# Substitutions in an antibody Fv directed at a bacterial mRNA interferase

Target, bacterial mRNA interferase: MLNSGDVVTLDLGPPSGREAGRRRPAVVVTAERLLETSPSVVHVVPLTTTLRGFGSEVAIEPDGSNGLRRPSAAQCQHVRAVSIDRVDRIVGNVGSIVLAEIRETLGLILDIPS

Starting Fv (VH and VL, each numbered sequentially): VH: QVQLVQSGAEVKKPGESVKVSCKASGYTFTRLSIHWVRQAPGQGLEWMGWIFALNGRTQYNEKFKGRVTITADKSTSTAYMELSSLRSEDTAVYYCARDRHGLDYWGQGTTVTVSS VL: DIQMTQSPSSLSASVGDRVTITCKASQNIDEDLAWYQQKPGKAPKLLISSADYLESGVPSRFSGSGSGTDFTLTISSLQPEDFATYFCQQDNTEPFTFGQGTKVEIK

All structures and binding effects described here were predicted computationally, not measured experimentally.

## Trial 1: VH R31S

VH R31 formed a salt bridge with target D6 and met target I90 through packing and a backbone hydrogen bond. Serine was expected to reduce affinity. Only the backbone bond survived, suggesting that the long, charged side chain contributed. The starting design remained the template.

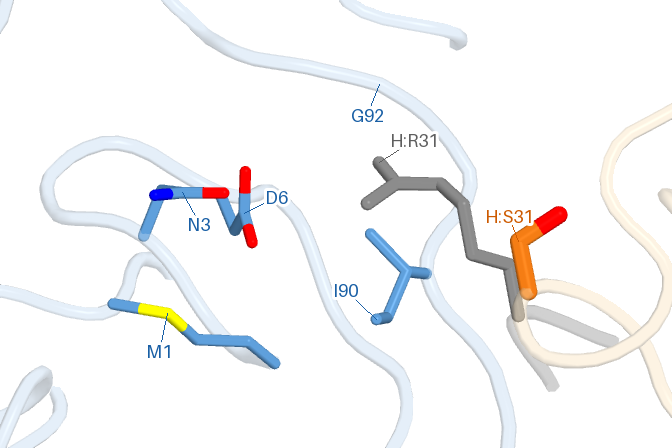
VH R31S near target D6 and I90, with the old side chain gray, the new one orange and target residues blue. Only one of the repeated predictions is pictured each time, with dashes for its possible hydrogen bonds; a bond that most other predictions lack is treated as absent in the text.

## Trial 2: VH R57K + VH H101D

VH R57 hydrogen-bonded to the target D85 backbone, while VH H101 bonded to the target G67 backbone and lay against R69 and V91. The calculation strongly disfavored the pair. No reliable binding mode emerged, so contacts could not explain the result.

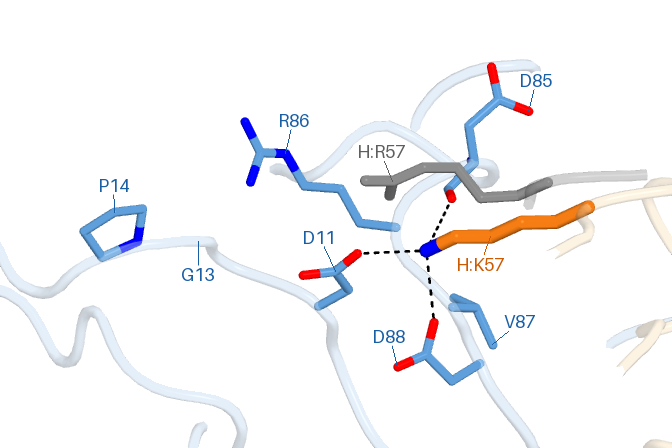
VH R57K with target D11, D85, R86 and D88.

## Trial 3: VH L32R + VL S49R

VH L32 rested against target R89, and the framework residue VL S49 hydrogen-bonded to target R69. These substitutions were expected to hurt greatly. The Fv could not be placed with confidence; arginines introduced beside target arginines may have caused repulsion or crowding.

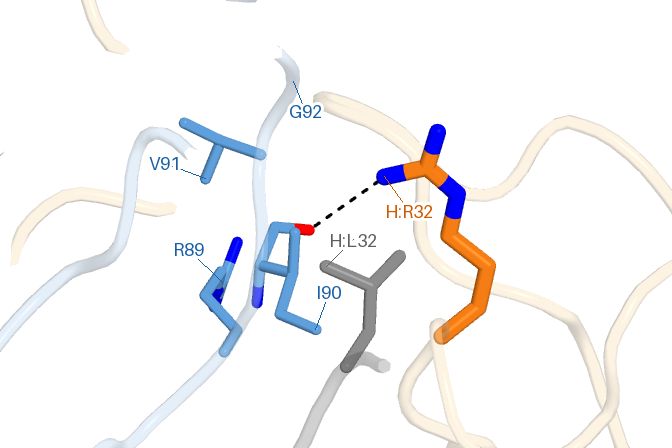
VH L32R with target R89, I90 and V91.

## Trial 4: VL N92D + VL E94F

VL N92 only grazed target G21, R22 and R23, and VL E94 sat near the like-charged target D11. The calculation favored the pair, which entered the template.

VL D92 formed salt bridges with target R22 and R24 and a backbone hydrogen bond with R23. VL F94 packed against target R23 and D88 and bonded to G21 through the backbone. Charge pairing, relief of repulsion and aromatic packing were all plausible contributors, but were not separated.

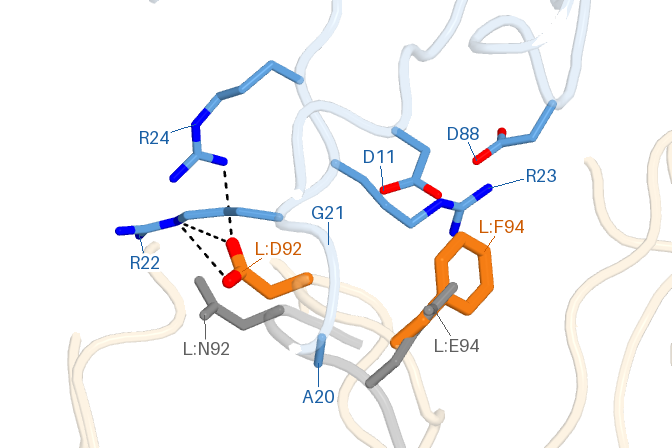
VL N92D + VL E94F with target D11, R22, R23, R24 and D88.

## Trial 5: VL D91K + VL D92Y

VL D91 made a backbone hydrogen bond with target R23, and VL D92 paired with target R22 and R24. Affinity was expected to fall. VL K91 lay near the positive target R89, VL Y92 merely packed against target A20, and VH D99 lost its salt bridge to target R23. Making this loop more positive probably suited the arginine-rich surface poorly.

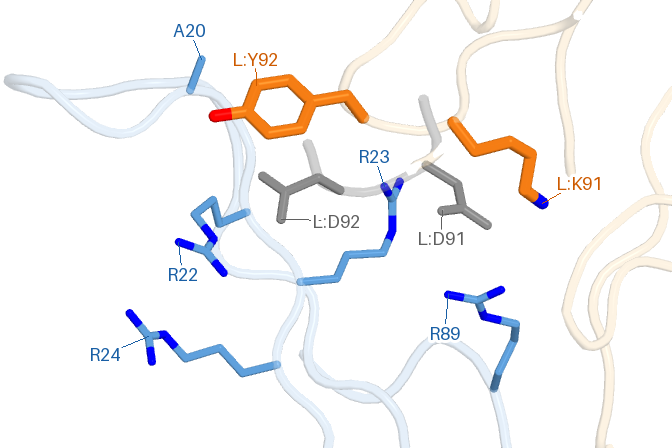
VL D91K + VL D92Y with target A20, R22, R23, R24 and R89.

## Trial 6: VL E31Y

VL E31 leaned on target R70 without forming a salt bridge. Tyrosine was expected to leave affinity about the same and was not kept. It also packed against R70, apparently an even exchange.

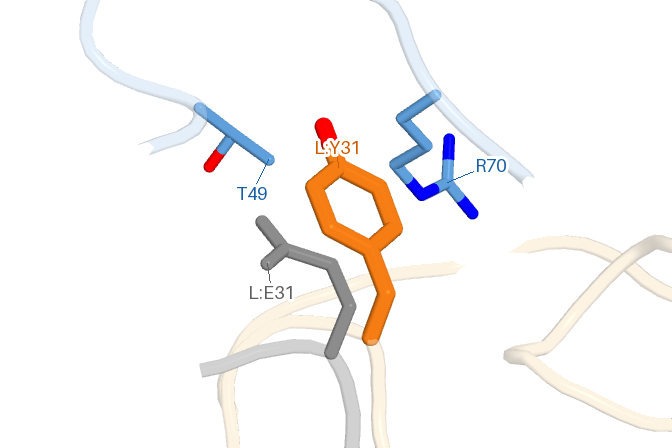
VL E31Y with target T49 and R70.

## Trial 7: VH H101N

VH H101 packed against target G67 and R69 and hydrogen-bonded to both. Asparagine was disfavored by the calculation. It kept the bond to the G67 backbone and the R69 packing, but lost the other interactions. The smaller amide probably filled this site less well than a ring.

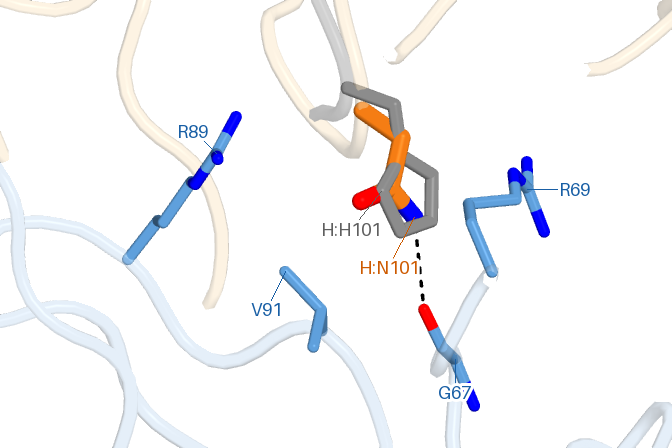
VH H101N with target G67, R69 and V91.

## Trial 8: VH S33P

VH S33 hydrogen-bonded to the target D88 backbone. Proline was expected to enhance affinity and was carried forward.

VH P33 packed against target R89, and nearby VH R31 gained hydrogen bonds to target N3 and the M1 backbone. Some contacts disappeared, including the salt bridge from VL D92 to target R24. Proline restricts backbone motion and may have held CDR-H1 in a suitable shape.

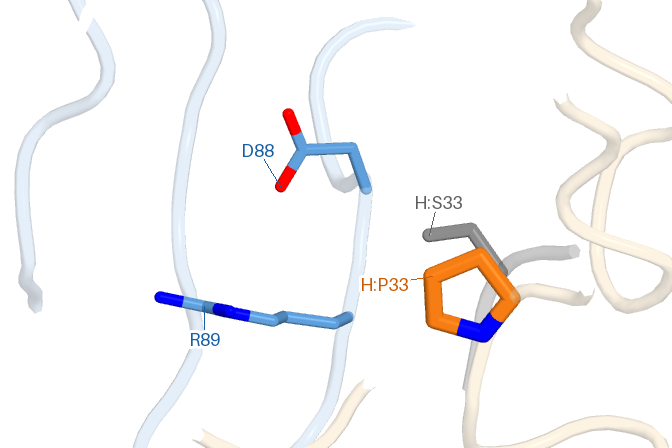
VH S33P with target D88 and R89.

## Trial 9: VH D99R + VL S49G

VH D99 formed salt bridges with target R23 and R89, whereas VL S49 now scarcely reached target R69. The calculation was largely indifferent to the pair, and the template stood. VH R99 packed against target R89 despite their like charges, and VL G49 remained marginal. The contacts did not readily explain why the charge reversal was tolerated.

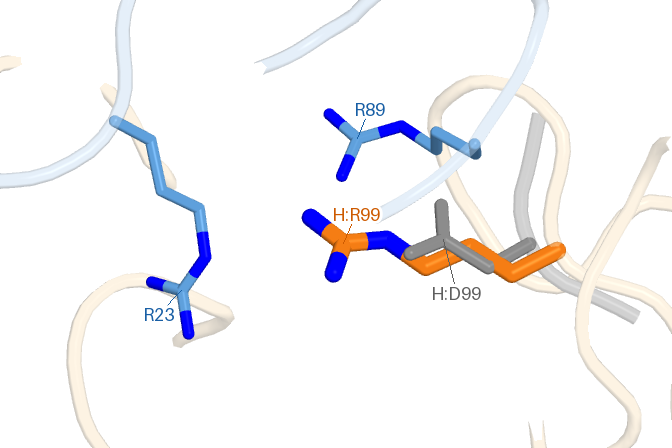
VH D99R with target R23 and R89.

## Trial 10: VH P33S + VL D92N

VH P33 lay against target R89, while VL D92 only brushed target G21, R22 and R23 in this template. Restoring the starting residues was expected to hurt.

VH S33 made little contact, and VH R31 lost its bonds to target M1 and N3, although VL N92 hydrogen-bonded to target R22 and R23. Loss of the proline could account for the result, in line with trial 8, leaving the value of VL D92 unresolved.

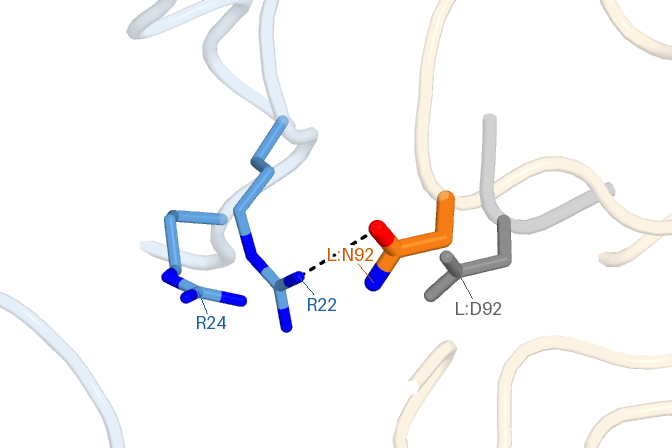
VL D92N with target R22 and R24.

## Trial 11: VH N55S + VL S50Q

VH N55 hydrogen-bonded to the backbone of target I84 and V87, and VL S50 lightly touched target R69 and R70. No appreciable change in affinity was expected, and neither substitution was retained. Both new residues made only faint contact. VH R57 regained a bond to the target D85 backbone, possibly offsetting the loss.

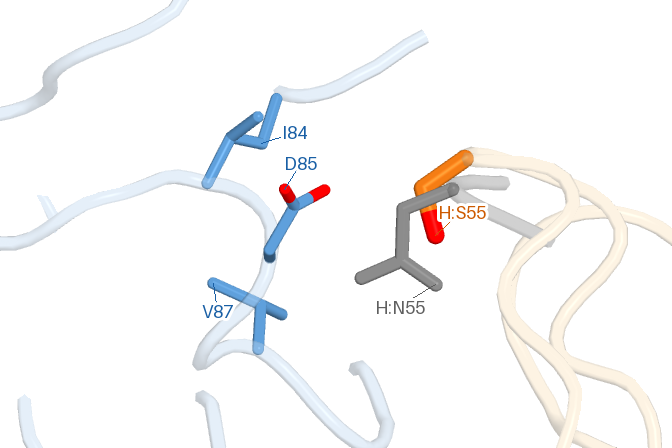
VH N55S with target I84, D85 and V87.

## Trial 12: VH R31F + VH F52L

VH R31 engaged target M1, N3, D6 and I90, and VH F52 covered target V87 through I90. The pair was expected to reduce affinity sharply.

VH F31 retained only the I90 interactions, VH L52 reached only target D88, and VH W50 lost its packing on D88. Both the missing polar contacts and the smaller packing surface probably mattered, though their shares were unknown.

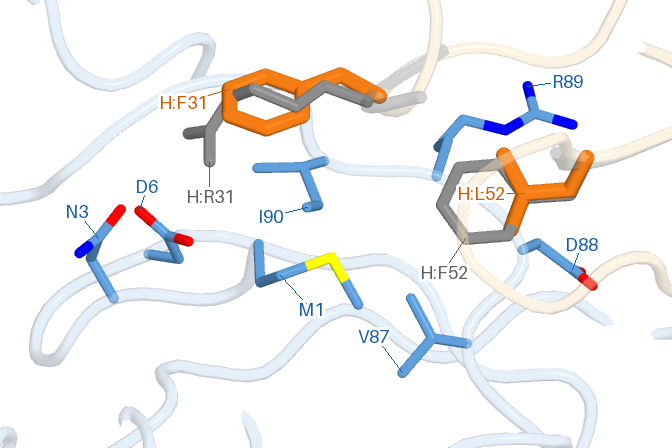
VH R31F + VH F52L with target D6 and V87 through I90.

## Trial 13: VL T93A

VL T93 had no consistent contact with the target. Alanine was neither favored nor disfavored, and the template was unchanged. It just grazed target A20, suggesting a peripheral position.

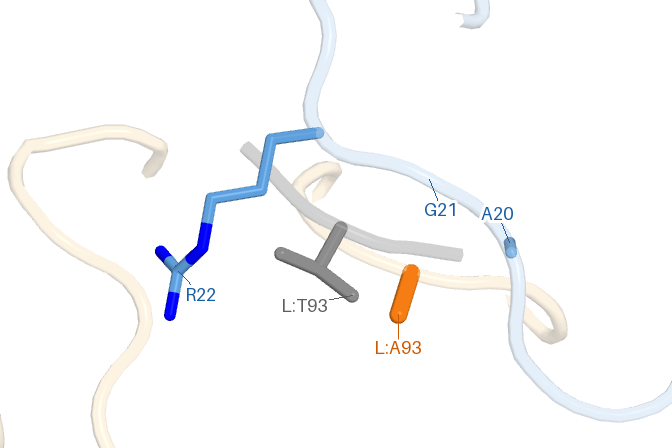
VL T93A with target A20, G21 and R22.

## Trial 14: VL E31Y + VL P95V

VL E31 now made only slight contact with target R70, and VL P95 had no stable partner. Together the substitutions were expected to help, and both joined the template.

VL Y31 packed against target R70 and VL V95 against target A20. VH R57 gave up salt bridges with target D11 and D88 and bonded to the R86 backbone. The neutral result of trial 6 hinted at a role for valine, but that trial used an earlier template and valine was never tested alone.

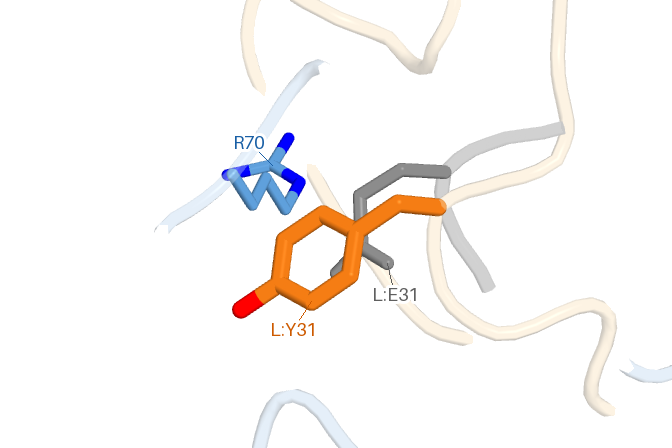
VL E31Y with target R70.

## Trial 15: VH H101Y

VH H101 bonded to the target G67 backbone and packed against G67 and R69. With tyrosine, expected affinity was essentially unchanged, so histidine stayed. Tyrosine preserved those contacts and also reached target V91, consistent with a site that accepted either ring.

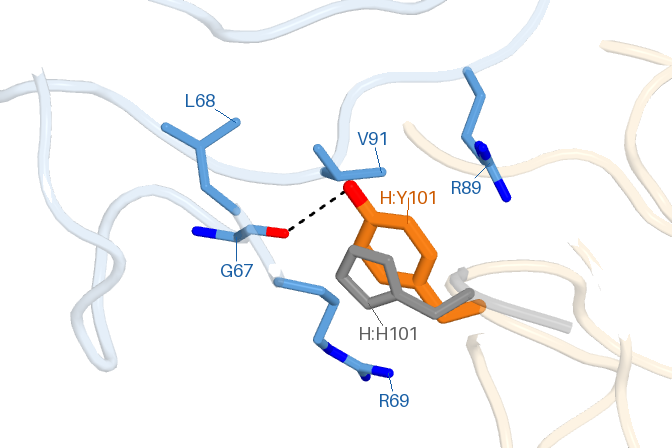
VH H101Y with target G67, R69 and V91.

## Trial 16: VL D52Y

VL D52 formed a salt bridge with target R70. The calculation showed no clear preference for tyrosine, which was not adopted. It packed against R70 and hydrogen-bonded to the target R69 backbone, perhaps compensating for the lost charge pair.

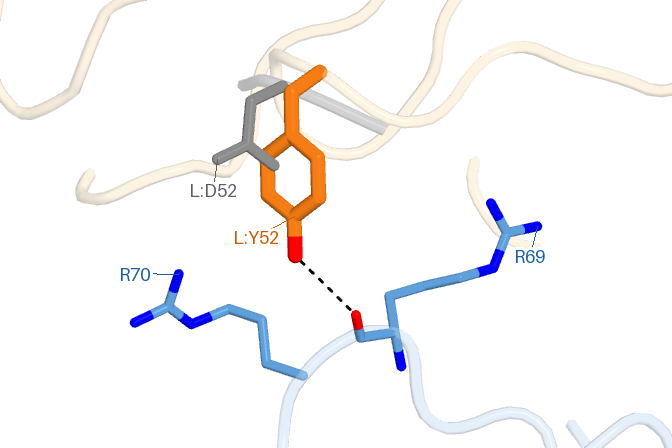
VL D52Y with target R69 and R70.

## Resulting design

The best design came from trial 14 and carried VH S33P + VL E31Y + VL N92D + VL E94F + VL P95V. It had a confidently modelled interface and was strongly favored over the starting Fv.

Sequence: VH: QVQLVQSGAEVKKPGESVKVSCKASGYTFTRLPIHWVRQAPGQGLEWMGWIFALNGRTQYNEKFKGRVTITADKSTSTAYMELSSLRSEDTAVYYCARDRHGLDYWGQGTTVTVSS VL: DIQMTQSPSSLSASVGDRVTITCKASQNIDYDLAWYQQKPGKAPKLLISSADYLESGVPSRFSGSGSGTDFTLTISSLQPEDFATYFCQQDDTFVFTFGQGTKVEIK

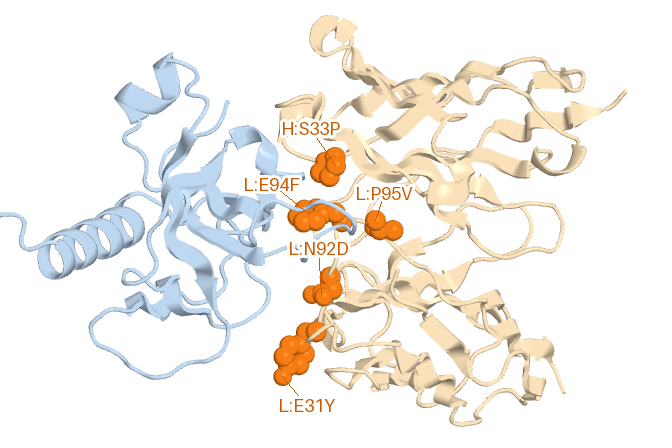
The complete complex, with the target pale blue, the Fv pale orange and side chains differing from the start as orange spheres.

## What the predictions favored against this target

Around target V87 through I90, the predictions favored proline at VH 33 and a long, positive side chain at VH 31 that reached target D6. The aromatic VH F52 covered this stretch, though it was never varied alone. Beside target G67 and R69, VH 101 was better served by histidine or tyrosine than by asparagine.

At target A20 through R24, the favored CDR-L3 combined acidic VL D91 and D92 with nonpolar VL F94 and V95, all evaluated only in pairs. Target R70 accepted either acidic or aromatic partners at VL 31 and VL 52.

The predictions argued against replacing VH R31 and against an acid at VL 94 near target D11, the latter on paired evidence only. Pairs that placed positive charge at VH 32, VL 49 or VL 91, beside target arginines, were also disfavored. The tolerance of VH D99R showed, however, that charge alone was an incomplete guide.